The target is a zinc finger CGNR domain-containing protein from Paenibacillus.

Target sequence: MENLALEFMNSQWYDWRGTGRSEDRLDRPGWLEAFLEKWELQAQIPPQPRERTALGELRKAMRAITECASSGREPDHGDIARLNEAMAEVPSRPVLTREEGGWRLESTTGDRGWTAVMGRVAVAYARLLAEEDVRRLKICANEDCRWIFFDESRSRTARWCDDKMCGNLMKVRRFRKRRKEND

Starting minibinder sequence: MKKEIKIIKLIKNFLQVIIVVLEVEKNGRKALKPQSRTPGPSKEEDIEFLLQIIKDKADEIIEEIKKD

Predicted starting complex, target first:
């Protein structure tokens, strides 16, 4: 599933191979440009230091809520408050537009700046929690990977963000462990 | 699970990883999902890791065949 909030949360990359490497892709040349372009968002690149900190804090709150939801635990109220604060700083307003032969009602948020970007990310995440089957919002069971994905499988039984990669690696790790226990 | 069914699943998983290696050879690192790409421009590191998985899958298939 293509989703603004999922892509934002996954801007922190961890090496699925278990090397201990990680990358904050918010800081990678070109990543922010491609992200903003893909989602039709506008903001100055690079973000100011305070804006970069706010982006990281929002991502951290969203990931923490996802960790709780995927494990059946209650989210920390502080993390929910941070999400709500991001949405509140760019309130949605209904706009009625006259079109050819009809009417269109839509909600408009502010269209520019990092406050607007974070507001749209926060709204997309809130909709994911409230309007989708939250049991499908999962963290890859490969603990080295930590990728957040939406489980589109029929029975909501997916364990891995990618069966071909993390799924096969974890099966191989299980095999290696079994061989060592047996000699 | 029946031995034959387990072997078929292991072979399926083995072939899945081979296909990923071939896709990376053909199309470069963009053939990998964003979570699977290491930082930097080198596909060789990705391919080497995948080849190790393939080797271990082959060993697992051989071990399963040899079970009584």
């Amino acid at each position: 599933m293509e989703n603004l909030a999922l892509e934002f949360m996954n801007s922190q990359w961890y090496d699925w191979r278990g090397t201990g490497r990680s990358e904050d892709r918010l800081d990678r040349p070109g990543w922010l440009e491609a992200f903003l372009e893909k989602w039709e968002l506008q903001a100055q690149i690079p973000p100011q230091p305070r804006e970069r900190t706010a982006l990281g804090e929002l991502r951290k709150a969203m990931r923490a809520i996802t960790e709780c939801a995927s494990s059946g635990r209650e989210p920390d109220h502080g993390d929910i408050a941070r999400l709500n604060e991001a949405m509140a700083e760019v309130p949605s307003r209904p706009v009625l537009t006259r079109e050819e032969g009809g009417w269109r009602l839509e909600s408009t948020t502010g269209d520019r700046g990092w406050t607007a970007v974070m507001g749209r990310v926060a709204v997309a995440y809130a909709r994911l929690l409230a309007e989708e089957d939250v049991r499908r919002l999962k963290i890859c069971a490969n603990e080295d990977c930590r990728w957040i994905f939406f489980d589109e499988s029929r029975s909501r039984t997916a364990r891995w963000c990618d069966d071909k990669m993390c799924g096969n690696l974890m099966k191989v790790r299980r095999f290696r462990k079994r061989r060592k226990e047996n000699d | 699970m029946k031995k034959e069914i387990k072997i078929i699943k292991l072979i399926k998983n083995f072939l899945q990883v081979i296909i990923v290696v071939l896709e990376v050879e053909k199309n470069g690192r963009k053939a990998l999902k964003p979570q699977s790409r290491t930082p930097g421009p080198s596909k060789e590191e990705d391919i080497e890791f995948l080849l190790q998985i393939i080797k271990d899958k082959a060993d697992e298939i051989i071990e399963e065949i040899k079970k009584d």

All structures and binding outcomes described here are computed by a predictive model, and none is measured in the laboratory.

The first round makes two substitutions, Q35R and E45N, in the starting design, which serves as the template. Together they give a large predicted loss and are discarded. In the template, Gln35 in the binder's loop lies against target Trp147 and Cys161, while Glu45 in the second helix forms salt bridges with target Arg17 and Arg21. A neutral asparagine cannot supply that charge pairing, but the variant cannot be placed reliably on the target, so its contacts are unknown.

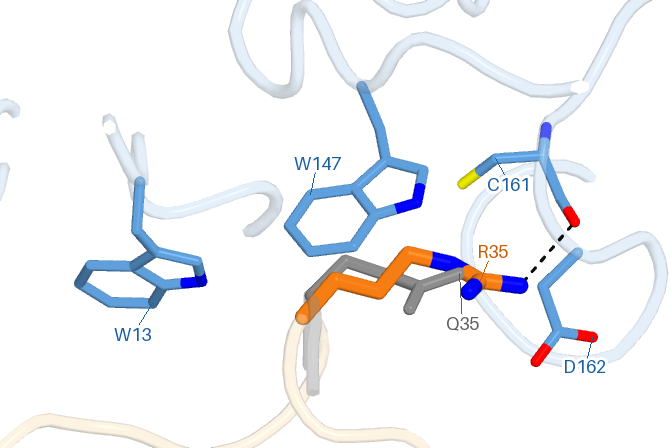
Q35R beside target Trp13, Trp147, Cys161 and Asp162, with the old side chain in gray, the new one in orange and target residues in blue. Throughout, dashed lines are the polar contacts of just the one model drawn; the text follows the consensus of the predictions, so the two can differ.

Round 2 tests Q35R alone. It is strongly disfavored by the calculation, and the template stays. The arginine keeps glutamine's packing and its backbone hydrogen bond to target Trp13, and even adds a salt bridge to Asp162. However, binder Pro34 leaves target Trp147, and binder Ser36 loses a backbone hydrogen bond to target Trp16. The longer side chain may unsettle the loop at a cost that new contacts do not repay.

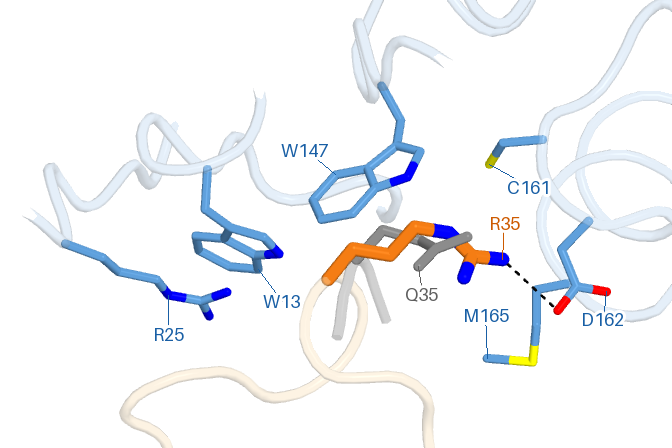
Q35R among target Trp13, Arg25, Trp147, Cys161, Asp162 and Met165.

Round 3 introduces F49Y in the second helix. The result is a large predicted loss, so Phe49 is retained. Its ring rests against target Trp16, Arg17 and Leu169, and the tyrosine variant yields no trustworthy pose. The added hydroxyl may lack room or a polar partner in this largely hydrophobic patch.

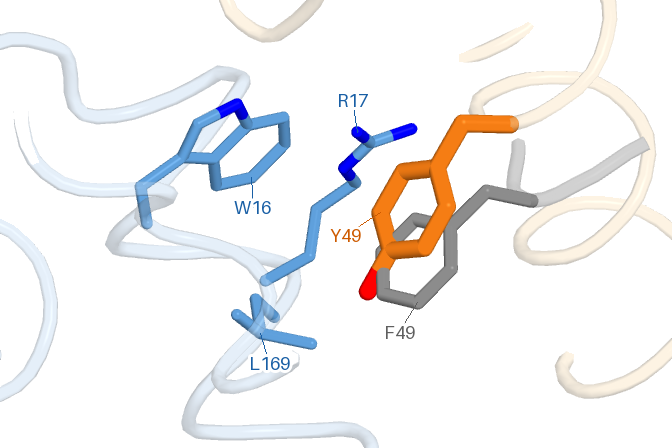
F49Y with target Trp16, Arg17 and Leu169.

Round 4 combines R37Q in the loop with E60Y in the second helix. The pair outperforms the template in silico and takes its place. Binder residue 37 hydrogen-bonds to target Arg25 through its backbone, so glutamine preserves the bond while removing a positive charge near that arginine. Tyr60 gives up the glutamate's salt bridge to target Arg178 but offers an aromatic ring to Phe175, and binder Glu63 takes over the bridge. Either substitution, or both, could account for the improvement.

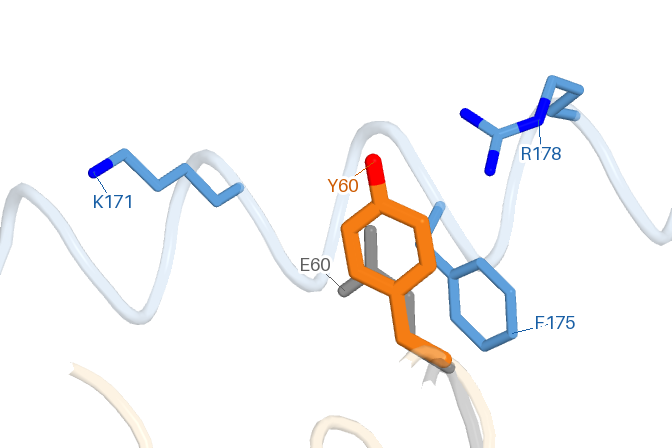
E60Y near target Lys171, Phe175 and Arg178.

Round 5 pairs N13Y in the first helix with S36L in the loop. This combination is computed to be highly unfavorable and is dropped. Where Asn13 only grazes the target, Tyr13 lies against Lys164 and Asn168 and hydrogen-bonds to the Lys164 backbone. Leu36 meets the same target residues as serine, Trp16 and Met165. Meanwhile, binder Val17, Val20 and Ile53 each lose packing. The added bulk may push the helices off the surface, though neither substitution can be singled out.

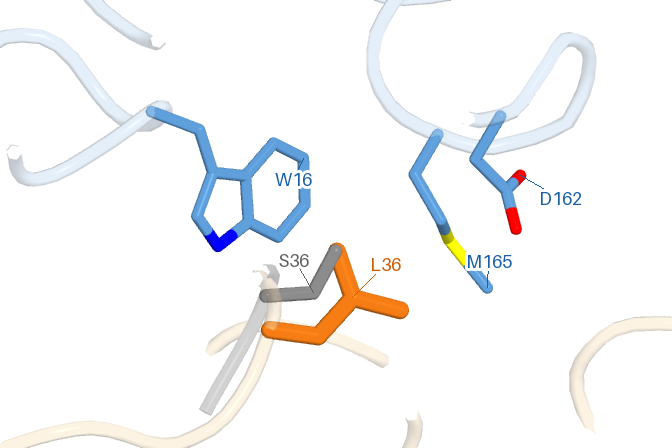
S36L next to target Trp16, Asp162 and Met165.

Round 6 makes the substitution S36F. It brings a predicted gain and enters the template. Serine reaches only target Trp16 and Met165, whereas phenylalanine also covers Cys161, Asp162 and Cys166. Binder Lys33 gains a salt bridge to target Asp162, and binder Leu50 settles against Trp16. The broad, flat ring appears to fill a space lined with aromatic and sulfur-containing side chains that serine leaves mostly empty.

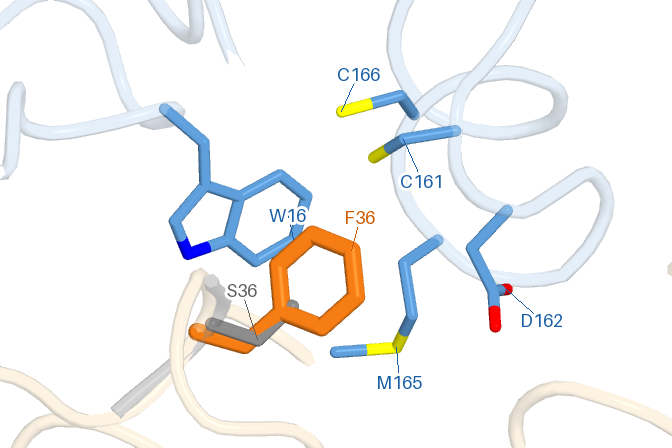
S36F with target Trp16, Cys161, Asp162, Met165 and Cys166.

Round 7 tries Q16H with F36Y. The calculation finds little difference, and neither is adopted. In the first helix, His16 leans on target Lys164 just as glutamine does. Tyr36 retains the ring's packing and adds a hydrogen bond to the backbone of target Cys166. Small gains and losses elsewhere in the interface may cancel.

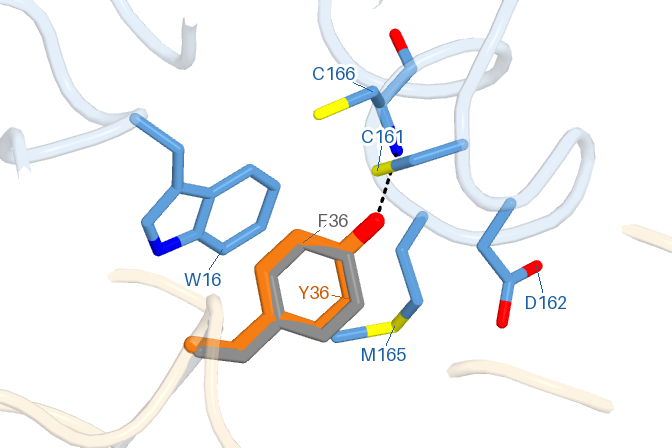
F36Y among target Trp16, Cys161, Asp162, Met165 and Cys166.

Round 8 brings together V20I and P34L. The variant underperforms badly in silico and is set aside. In the template, Val20 in the first helix touches target Met165, while Pro34 rests on target Trp147 and makes a backbone hydrogen bond to Arg25. The variant has no dependable pose. Proline restricts the backbone, so replacing it could loosen the loop, but this round cannot separate the two substitutions.

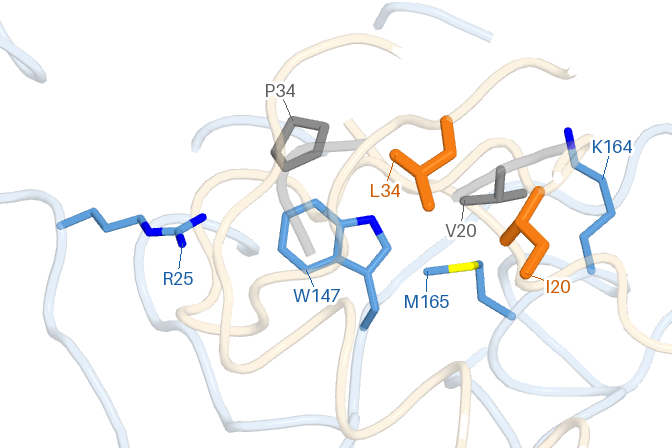
P34L and V20I, laid onto the earlier design's pose, with target Arg25, Trp147, Lys164 and Met165.

Round 9 tests T38V in the loop. It is computed to be neutral, and threonine stays. Valine has nearly the same shape, with a methyl in place of the hydroxyl. It keeps the contact with target Arg17 and adds one with Trp13, apparently too modest a change to matter.

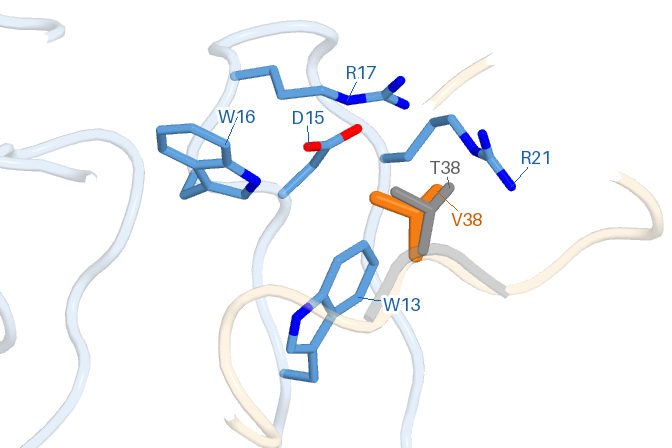
T38V near target Trp13, Asp15, Trp16, Arg17 and Arg21.

Round 10 introduces F49L. A large predicted loss follows, leaving the template as it is. Leucine still reaches target Arg17 but no longer touches Trp16 or Leu169, and nearby binder residues Glu45 and Leu50 also lose packing. Taken with F49Y, this suggests a site closely matched to phenylalanine, where a smaller side chain falls short and an extra hydroxyl is unwelcome.

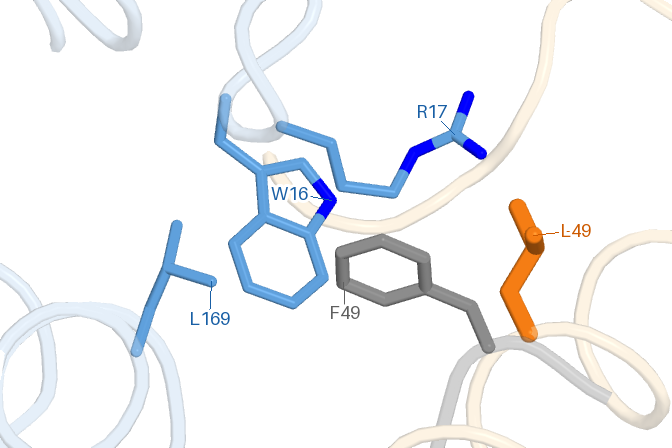
F49L with target Trp16, Arg17 and Leu169.

Round 11 makes V20I on its own. The variant performs on a par with the template in silico and is not carried forward. The extra carbon extends the packing from target Met165 to Lys164, with no evident benefit. Since isoleucine is tolerated here, P34L becomes the likelier cause of the loss in round 8.

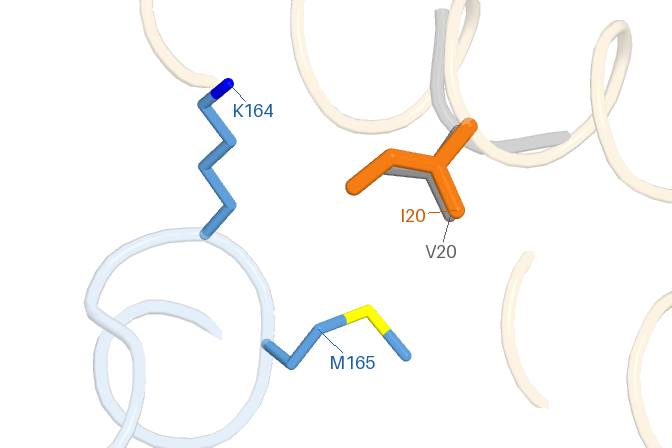
V20I beside target Lys164 and Met165.

Round 12 places K57L in the second helix. It is favored by the calculation and joins the template. Lys57 lies against target Asn168 and Val172 and hydrogen-bonds to the asparagine. Leucine keeps only the Val172 contact, while binder Asn13 now packs against Asn168 and supplies a hydrogen bond to it. A hydrophobic side chain probably suits the valine better, and removing a positive charge may help beside a target helix rich in lysine and arginine.

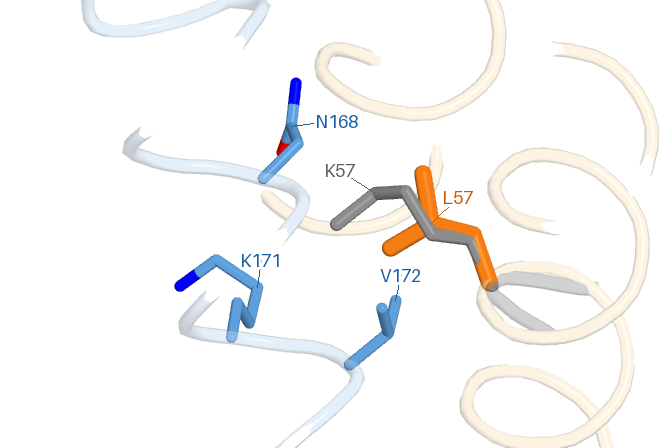
K57L with target Asn168, Lys171 and Val172.

Round 13 combines T38V with D56G. There is no appreciable predicted change, so the template holds. Val38 fits more closely against target Trp13 and Arg17 than threonine does. In the second helix, Gly56 forfeits aspartate's salt bridge to target Arg176 and most of its contact with Val172. Binder Ile53 and Leu57 move against target Asn168, which may offset this and the contacts lost at binder Asn13 and Glu45.

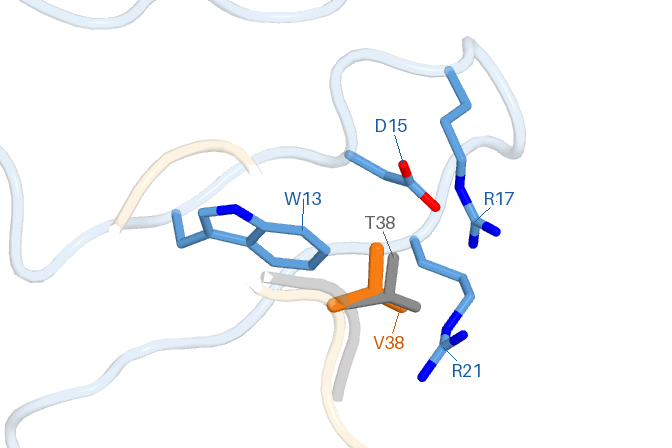
T38V beside target Trp13, Asp15, Arg17 and Arg21.

Round 14 tests F36Y alone. The calculation neither favors nor disfavors it, and Phe36 remains. Tyrosine again reproduces the ring's contacts and hydrogen-bonds to the backbone of target Cys166. Burying a hydroxyl means stripping away its water, and the new bond may do no more than cover that cost.

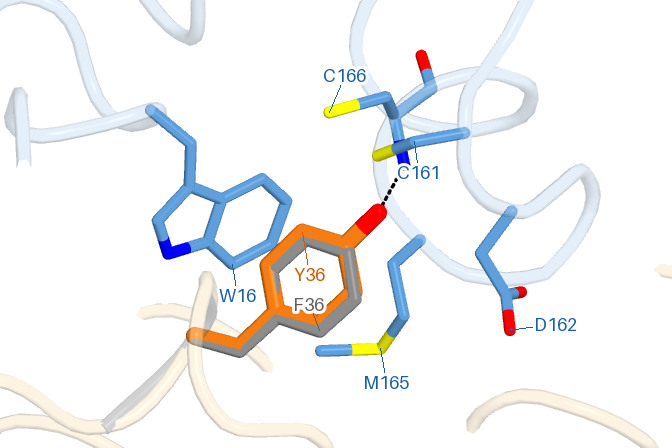
F36Y against target Trp16, Cys161, Asp162, Met165 and Cys166.

Round 15 makes F36I and Q37E in the loop. The pair is computed to be unfavorable and is not kept. Ile36 stays with target Trp16, adding a backbone hydrogen bond, and with Met165, but loses Cys161, Asp162 and Cys166. Glu37 keeps the backbone bond to target Arg25 and gains a salt bridge to Arg28. Farther off, binder Glu63 loses its bridge to target Arg178, and binder Lys55 approaches the like-charged Arg176. Losing the ring would fit the other results at position 36, although its effect is not isolated here.

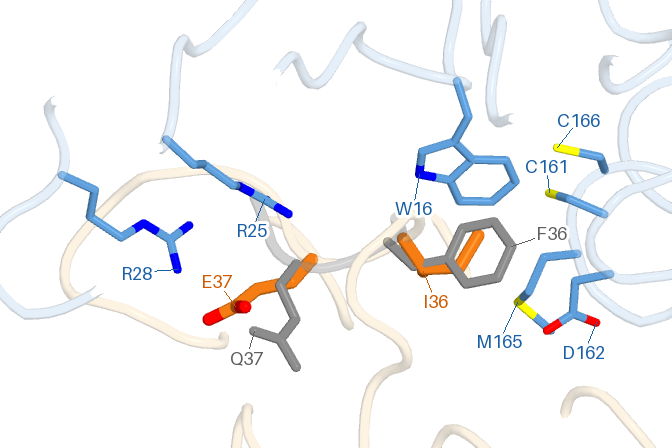
F36I and Q37E with target Trp16, Arg25, Arg28, Cys161, Asp162, Met165 and Cys166.

Round 16 introduces I11T in the first helix. It produces a large predicted loss, and isoleucine is retained. Ile11 has no consistent contact with the target, and the variant's placement is uncertain, so interface contacts do not explain the result. A smaller, polar residue that is less suited to helices may weaken the binder's own fold.

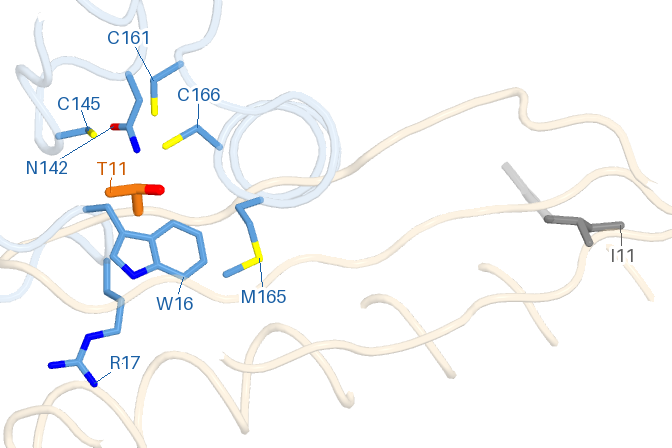
I11T, laid onto the earlier design's pose, with target Trp16, Arg17, Asn142, Cys145, Cys161, Met165 and Cys166.

Round 17 tries D56G by itself. Predicted binding is essentially unchanged, and Asp56 stays. The side chain's salt bridge to target Arg176 disappears again, along with its packing against Val172. Binder Gln52 makes a backbone hydrogen bond to Arg176, and binder Ile53 and Leu57 reach target Asn168. The aspartate seems dispensable, perhaps because its neighbors compensate.

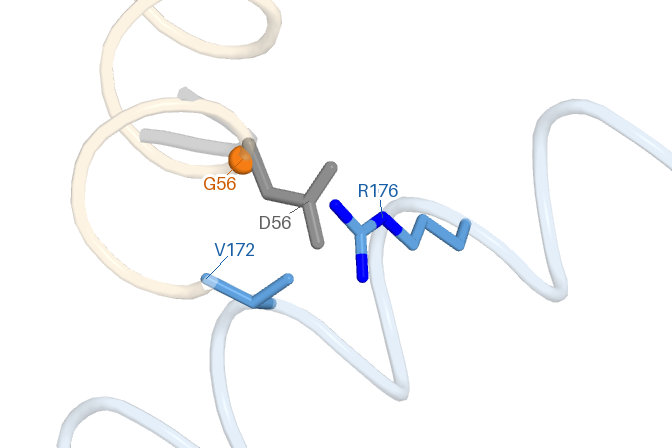
D56G near target Val172 and Arg176.

Round 18 makes Q52E in the second helix. It is computed to be neutral and is left out. Gln52 only brushes target Arg176, and glutamate forms no lasting contact at all. An opposite charge nearby does not guarantee a salt bridge.

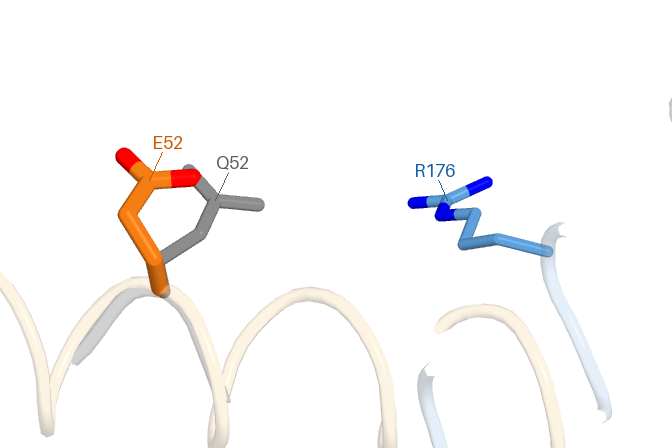
Q52E beside target Arg176.

The best design overall is the template from round 12. It carries S36F, R37Q, K57L and E60Y, shows a large predicted gain over the starting design, and has a confidently modelled interface.

Final minibinder sequence: MKKEIKIIKLIKNFLQVIIVVLEVEKNGRKALKPQFQTPGPSKEEDIEFLLQIIKDLADYIIEEIKKD

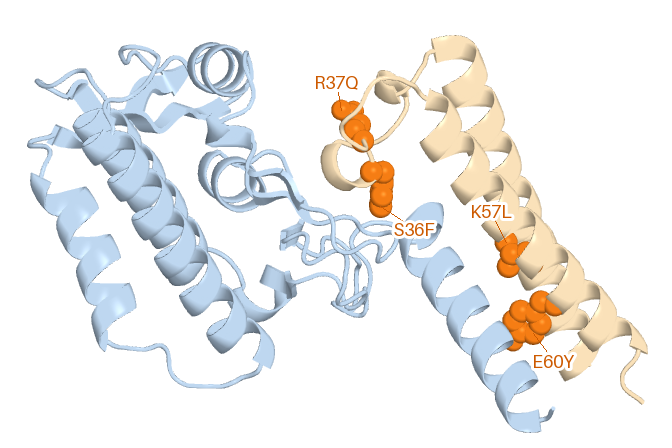
The final complex, with the target in pale blue, the binder in pale orange and the side chains that differ from the start as orange spheres.

The predictions favor a binder that sets aromatic rings around target Trp16 and Met165. Binder position 36 does best with phenylalanine or tyrosine, which extend to Cys161 and Cys166. Position 49, against target Trp16 and Leu169, is stricter and accepts neither tyrosine nor leucine in place of phenylalanine. The loop's backbone hydrogen bonds to target Trp13 and Arg25 persist in the best design, and the calculations support keeping Gln35 and probably Pro34.

Along the target's basic helix, the predictions favor leucine at binder position 57, facing Val172, with Asn13 serving as the partner for target Asn168. Tyr60 against target Phe175 and Gln37 in the loop are favored as a pair. Binder Glu45, Asp59 and Glu63 pair with target arginines, though none is tested alone, and the bridge from Asp56 can go at little predicted cost. The conservative substitutions at positions 16, 20, 38 and 52 make little difference.

The calculations argue against arginine at position 35, threonine at position 11, and the combinations that put a branched aliphatic residue at position 36. Throughout, they tend to reward well-fitted hydrophobic packing more than an added hydrogen bond or salt bridge.